# Refining a nanobody against a DUF4404 domain-containing protein

Target, a DUF4404 domain-containing protein: MQESINSVIDTVTSQLDDSPMKDLLSSALKSCADERMSELEMLLMAKKQGQLSEDEFQLELDRERLLVEAEMLTWQIAAKADVQKVVNKTFHALAKTIL

Starting nanobody, numbered sequentially along its chain: EVQLVESGGGLVQPGRSLTLSCAASGFTTSSYIMGWYRQAPGKQRELVAAIRNTKTVYADSVKGRFTISRDNAKNSIYLQMNSLRPEDTALYYCARGDVLQPNNFFVWGQGTQVTVSS

A model of the two together, with the target as the first chain:
């Protein structure tokens, strides 16, 4: 799970212009996502076992996305729009990779 | 004048430890994201570790071996490098990032060489 998340983050952040900021965003996002790993794994298992509808799963995944976004913003390493973009892309990719 | 002065580099054997220091002047390190980057010959400069307030991040290749820290009283940051490997050989730069500047302008030190060899 952590390795798959790190791979997705690397892919998403590789689309940014080459700069010291790219590495910072990638590393910070990995740290923030790692803090939520247990919750993400529980959501995926519940969905796989049929304990969540697609709508319920998306709602809970969106809650996790917002928590990661909020934590990323405390780093003050990039503008809000840039943080939202990489976090949104990461969580959309995670949902597709796992499903 | 804003300056970053690195020190503590040298030649060490694999498996040994080394501590890098970065003394800052002209600004307060607690107001900025501070970090260590490294560049090996023929490679791009890469992040090693960064610190902002109490938050730290590390490159995957050094996680568990290196530790970044800050001493606000000395206006300095440090990189403790344990279990050094030949692939850690590089010129190590102290960096200041400022998200309030256009393109997140970085200020760099001159670098300190770390060589890990038998």

All structures and binding effects described here are computed predictions rather than experimental measurements.

## 1. K55R+G97T

The binder's K55, in CDR2, forms a salt bridge with target E71 and rests against W75, while its G97, in CDR3, has no steady partner. What does K55R+G97T do?

Prediction: The variant is more likely to bind, by the model, and becomes the template for further mutations. R55 keeps both contacts and adds a hydrogen bond to target T74, while T97 grazes target L24. Either mutation could be responsible.

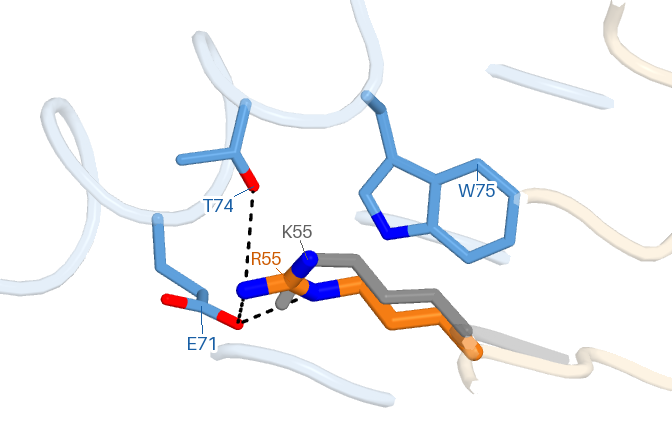
K55R, with the old side chain gray, the new one orange, and target E71, T74 and W75 blue. The close-ups each come from a single predicted structure, whose polar contacts are dashed; the discussion ignores those that don't recur across predictions.

## 2. A50F+I51L

In CDR2, A50 brushes target L24 and W75, and I51 brushes W75. How does A50F+I51L fare?

Prediction: The pair is predicted to destabilize the complex greatly, and no reliable pose emerges. Phenylalanine may be too bulky here, although I51L could also contribute.

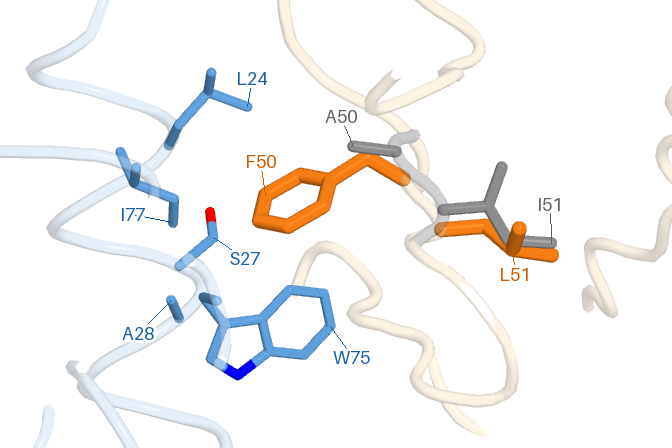
A50F and I51L beside target L24, W75 and I77.

## 3. R55N+F106Y

Binder R55 engages target E71, T74 and W75, and F106 in CDR3 lies against target P20. What follows from R55N+F106Y?

Prediction: By the model, this variant is less likely to bind, and its placement is uncertain. Short, neutral asparagine cannot form the salt bridge, which may explain part of the loss.

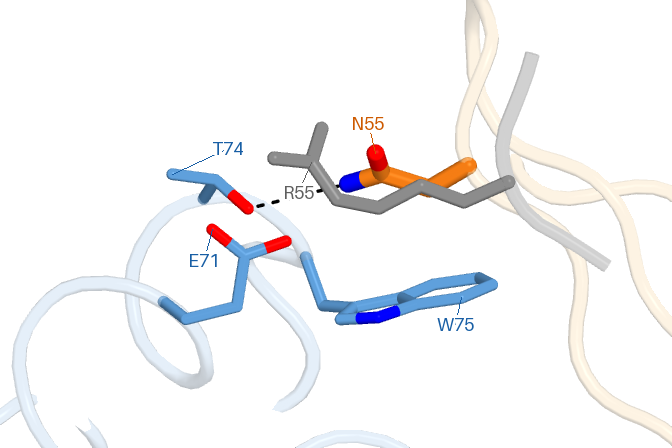
R55N with target E71, T74 and W75.

## 4. R55N+T56K+Y58K

Near R55 and its salt bridge, the binder's T56 skims target W75, and its Y58 skims target S27. What if R55N comes with T56K+Y58K?

Prediction: Together they are predicted to destabilize the complex, leaving no dependable pose. Positive charges nearby apparently cannot replace the one at 55, though the lysines may carry their own cost.

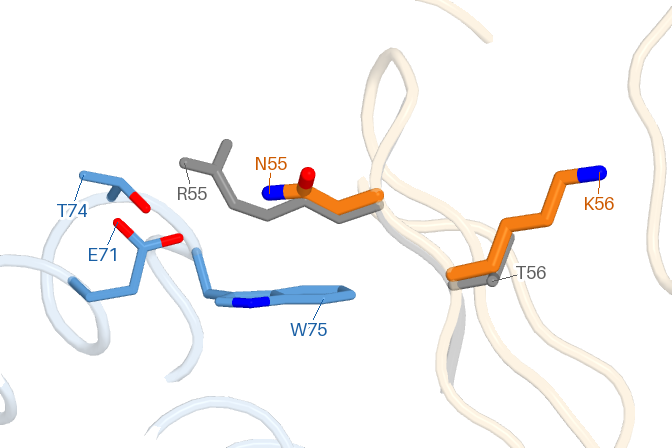
R55N and T56K near target E71, T74 and W75.

## 5. I33D+R55H+F106L

I33 in CDR1 sits against target L24, W75 and I77. Binder R55 pairs with target E71, and F106 covers target P20. How does I33D+R55H+F106L compare with the template?

Prediction: It is far less likely to bind, by the model, and cannot be placed confidently. Burying aspartate in a hydrophobic patch is one plausible cause among the three mutations.

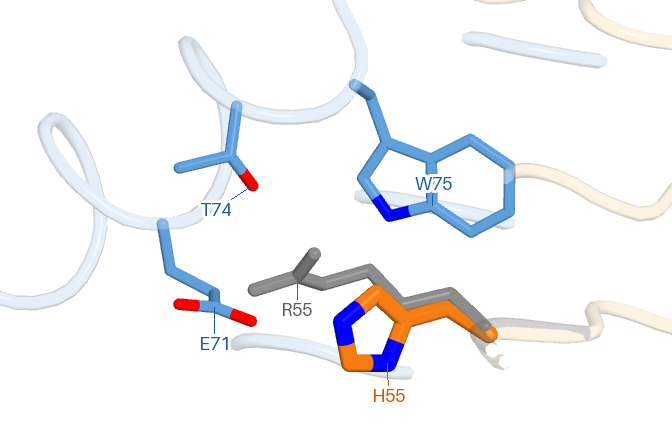
R55H overlaid on the template's pose, with target E71, T74 and W75.

## 6. V57Q

V57 in CDR2 nestles against target S27 and W75. What happens with glutamine here?

Prediction: V57Q alone is predicted to destabilize the complex severely. No trustworthy pose shows why, but a longer, polar side chain probably fits poorly so close to the target's helices.

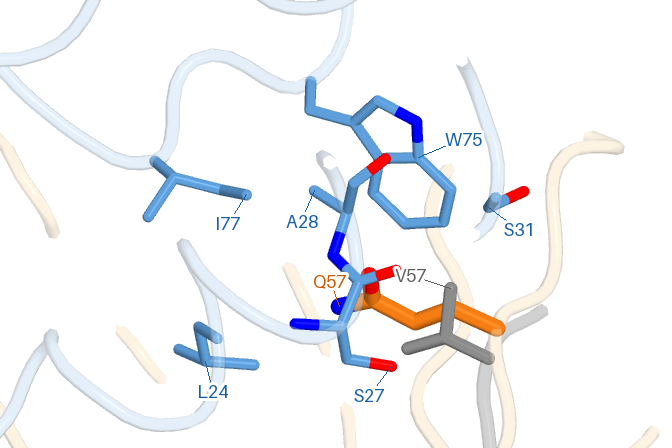
V57Q among target S27, A28, S31 and W75.

## 7. I33F+R52N+V57E

Binder I33, R52 and V57 all touch target W75, and R52, in CDR2, also hydrogen-bonds to target Q76. What is the effect of I33F+R52N+V57E?

Prediction: The model finds this variant much less likely to bind and gives it no reliable pose. Crowding at 33, lost reach at 52 and charge at 57 are all possible causes.

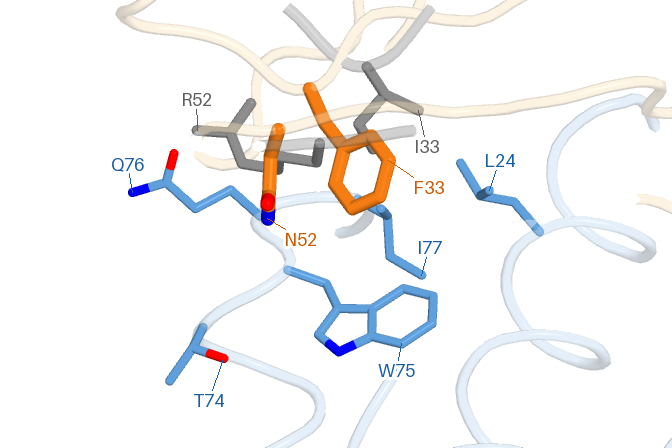
I33F and R52N with target L24, W75, Q76 and I77.

## 8. R52M+V57L+F106L

Binder R52 bonds to target Q76, V57 meets target S27 and W75, and F106 meets target P20. How do the hydrophobic replacements R52M+V57L+F106L perform?

Prediction: They are predicted to destabilize the complex strongly, and the contacts are unresolved. Methionine lacks arginine's hydrogen-bond donors and leucine may crowd position 57, but neither effect is isolated.

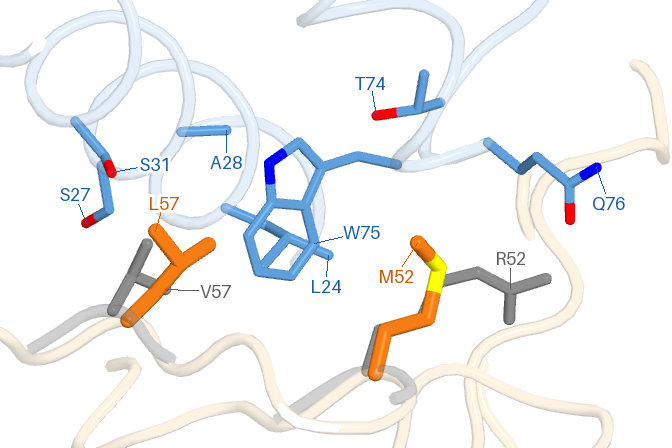
V57L and R52M near target S27, W75 and Q76.

## 9. V57A

The template still carries V57 against target S27 and W75. What does trimming it to alanine do?

Prediction: V57A is predicted to stabilize the complex and joins the template. Alanine keeps both contacts, while the backbone of binder T56 gains a hydrogen bond to target S31. Binder A50 and R55 also settle against target W75 and E71, respectively. The smaller side chain probably lets CDR2 draw closer.

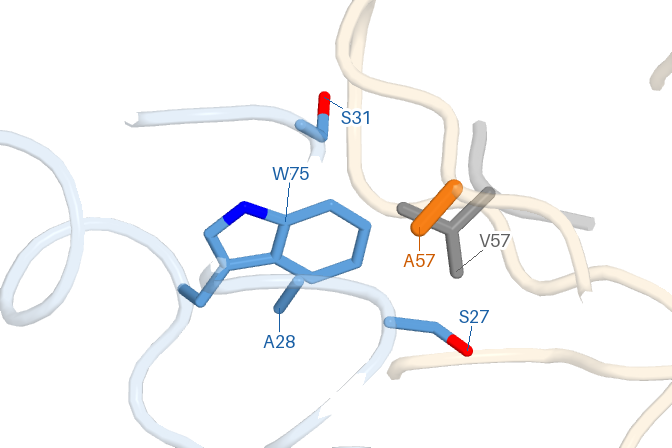
V57A beside target S27, A28, S31 and W75.

## 10. R55Y

Binder R55 forms a salt bridge with target E71, hydrogen-bonds to T74 and leans on W75. How does tyrosine serve here?

Prediction: With R55Y, the nanobody is far less likely to bind, by the model, and has no convincing pose. This site seems to favor a flexible, positive side chain over a neutral ring.

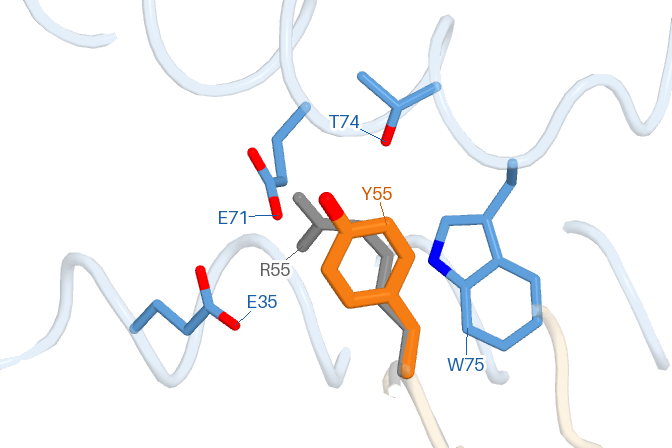
R55Y overlaid on the template's pose, with target E35, E71, T74 and W75.

## 11. I33L

Binder I33 contacts target L24, W75 and I77. Does moving its branch point, through I33L, matter?

Prediction: The mutation is predicted to destabilize the complex. L33 keeps target L24 and W75 but loses I77. Binder A50 also loses its packing with target W75, and these losses may outweigh a new contact between binder F106 and target L24.

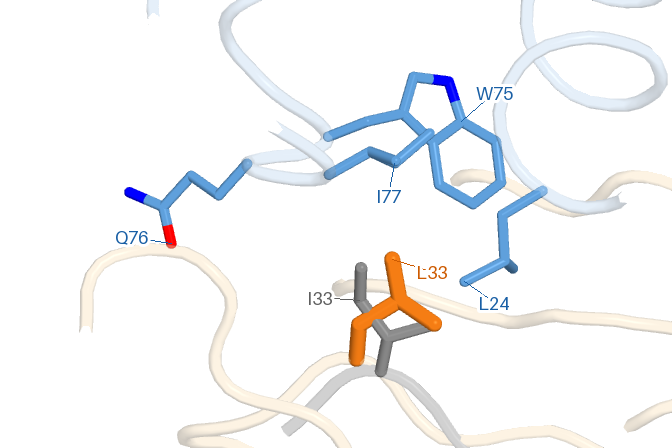
I33L with target L24, W75, Q76 and I77.

## 12. T56A

Binder T56 hydrogen-bonds through its backbone to target S31. What comes of T56A?

Prediction: The variant is about as likely to bind as the template, by the model, and T56 stays. Alanine makes the same backbone bond, which probably explains the tolerance.

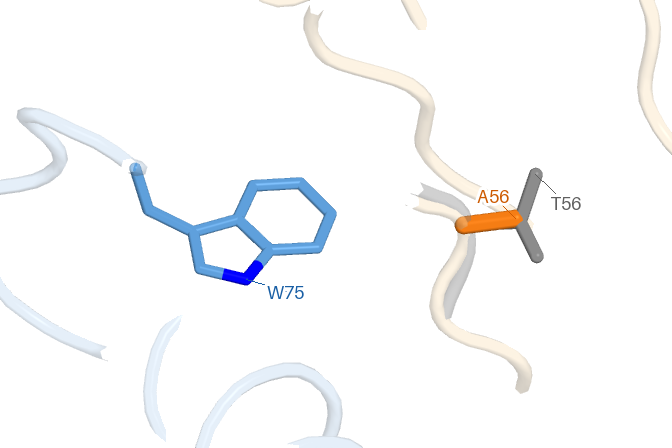
T56A near target W75.

## 13. I51L+R52K+F106V

Binder I51 grazes target W75, while R52 lies against W75 and hydrogen-bonds to its backbone and to Q76. Binder F106 rests on target P20. Where does I51L+R52K+F106V lead?

Prediction: The combination is predicted to destabilize the complex greatly, with no dependable pose. Lysine keeps the charge but may not reproduce arginine's hydrogen bonds, and the other mutations could share the blame.

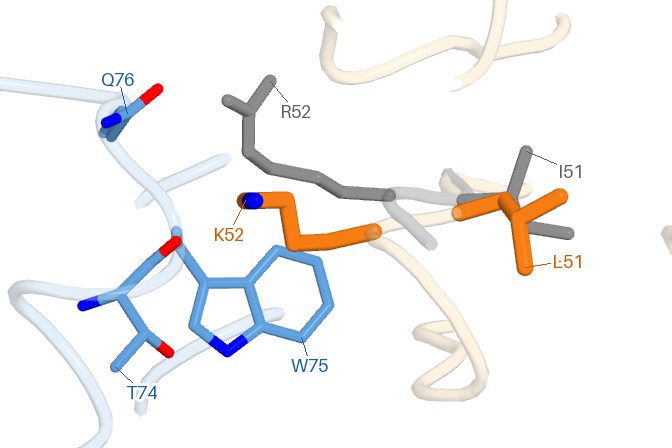
R52K and I51L beside target T74, W75 and Q76.

## 14. R55K+P102G+N104T

Binder R55 holds target E71, T74 and W75, whereas P102 and N104 in CDR3 have no steady contacts in this template. What does R55K+P102G+N104T bring?

Prediction: By the model, the variant is more likely to bind, and it becomes the template. K55 retains the salt bridge and hydrogen bond, and G102 brushes target A79. T104 meets target M21 and hydrogen-bonds to the backbone of I77. These contacts may drive the gain, though no variant tests N104T alone. Binder Y37 loses its hydrogen bond to target P20.

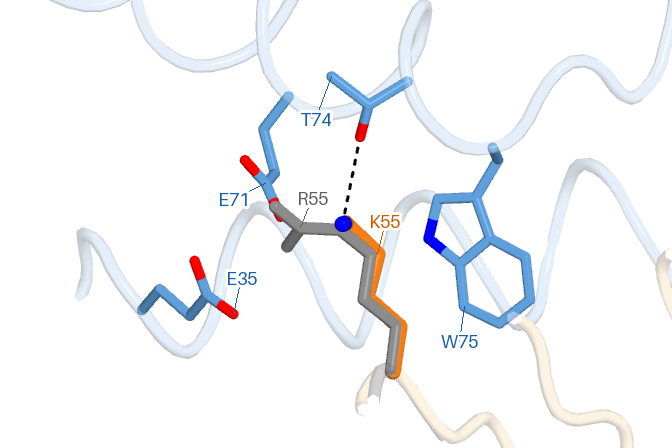
R55K with target E35, E71, T74 and W75.

## 15. A57V+V99Y+F106V

Binder A57 touches target S27 and W75. In CDR3, V99 lies on target I77 and A78, and F106 on target P20 and M21. How does A57V+V99Y+F106V fare?

Prediction: It is predicted to destabilize the complex. Y99 adds a hydrogen bond to the backbone of target A79, but V106 misses target M21, and binder T56 and Y58 lose their backbone bonds to target S31 and S27. Valine at 57 may push CDR2 outward again.

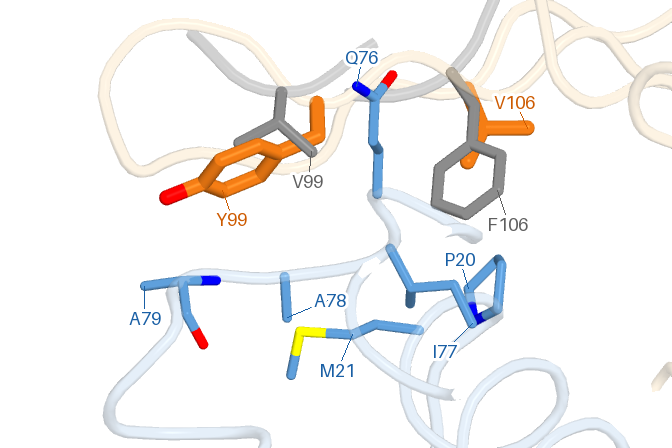
V99Y and F106V near target P20, M21, I77, A78 and A79.

## 16. I33L

Binder I33 still touches target L24, W75 and I77, but the template now carries K55, G102 and T104. What does I33L do in this setting?

Prediction: Here it is predicted to stabilize the complex, and it is kept. L33 holds all three contacts, including the one with target I77 that it lost in variant 11, although binder F106 lets go of target M21. The bond from binder T104 may help keep I77 within reach.

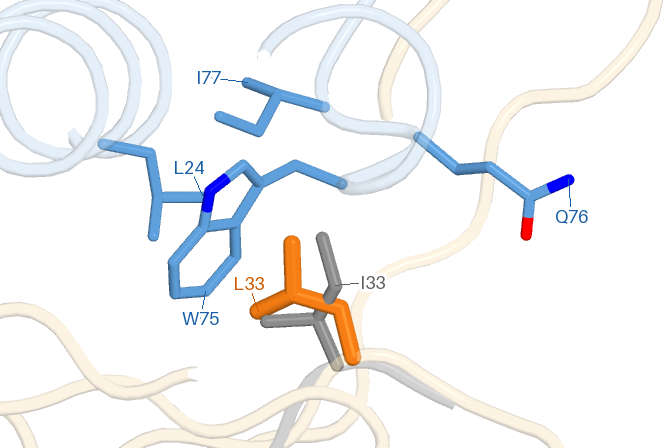
I33L beside target L24, W75, Q76 and I77.

## What the predictions favor

The best design carries I33L+V57A+G97T+P102G+N104T and is, by the model, far more likely to bind than the starting nanobody, with a confidently predicted interface.

Final sequence: EVQLVESGGGLVQPGRSLTLSCAASGFTTSSYLMGWYRQAPGKQRELVAAIRNTKTAYADSVKGRFTISRDNAKNSIYLQMNSLRPEDTALYYCARTDVLQGNTFFVWGQGTQVTVSS

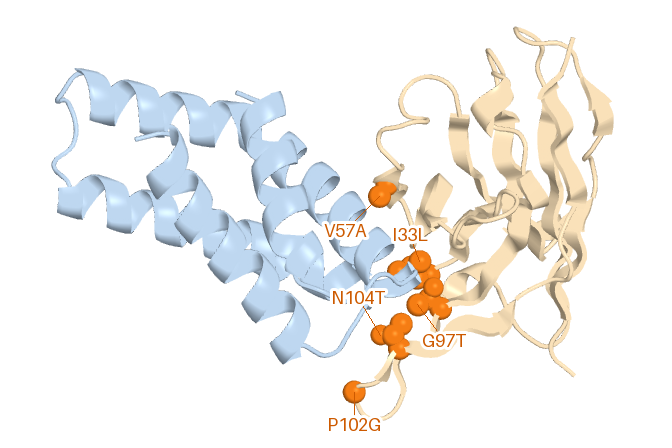
The whole final complex, with the target pale blue, the binder pale orange and side chains that differ from the start as orange spheres.

The predictions favor a binder that surrounds target W75. That means an aliphatic residue at 33, arginine at 52 for hydrogen bonds, and lysine or arginine at 55 facing target E71 and T74. Alanine at 57 appears to let the CDR2 backbone bond to the target's helix. Whether leucine or isoleucine suits 33 depends on the rest of the binder.

Nearby, binder V99 and T104 hold the target loop around I77, and aromatic Y37, F106 and W108 enclose target P20. From the framework, L47 meets target D23 and L24, and D60 pairs with target K30.

The clearest things to avoid are glutamine at 57 and tyrosine at 55. Other long side chains at 57, other neutral ones at 55, charge or a ring at 33, and replacements of R52 or F106 also look unfavorable, though that evidence comes only from combined mutations.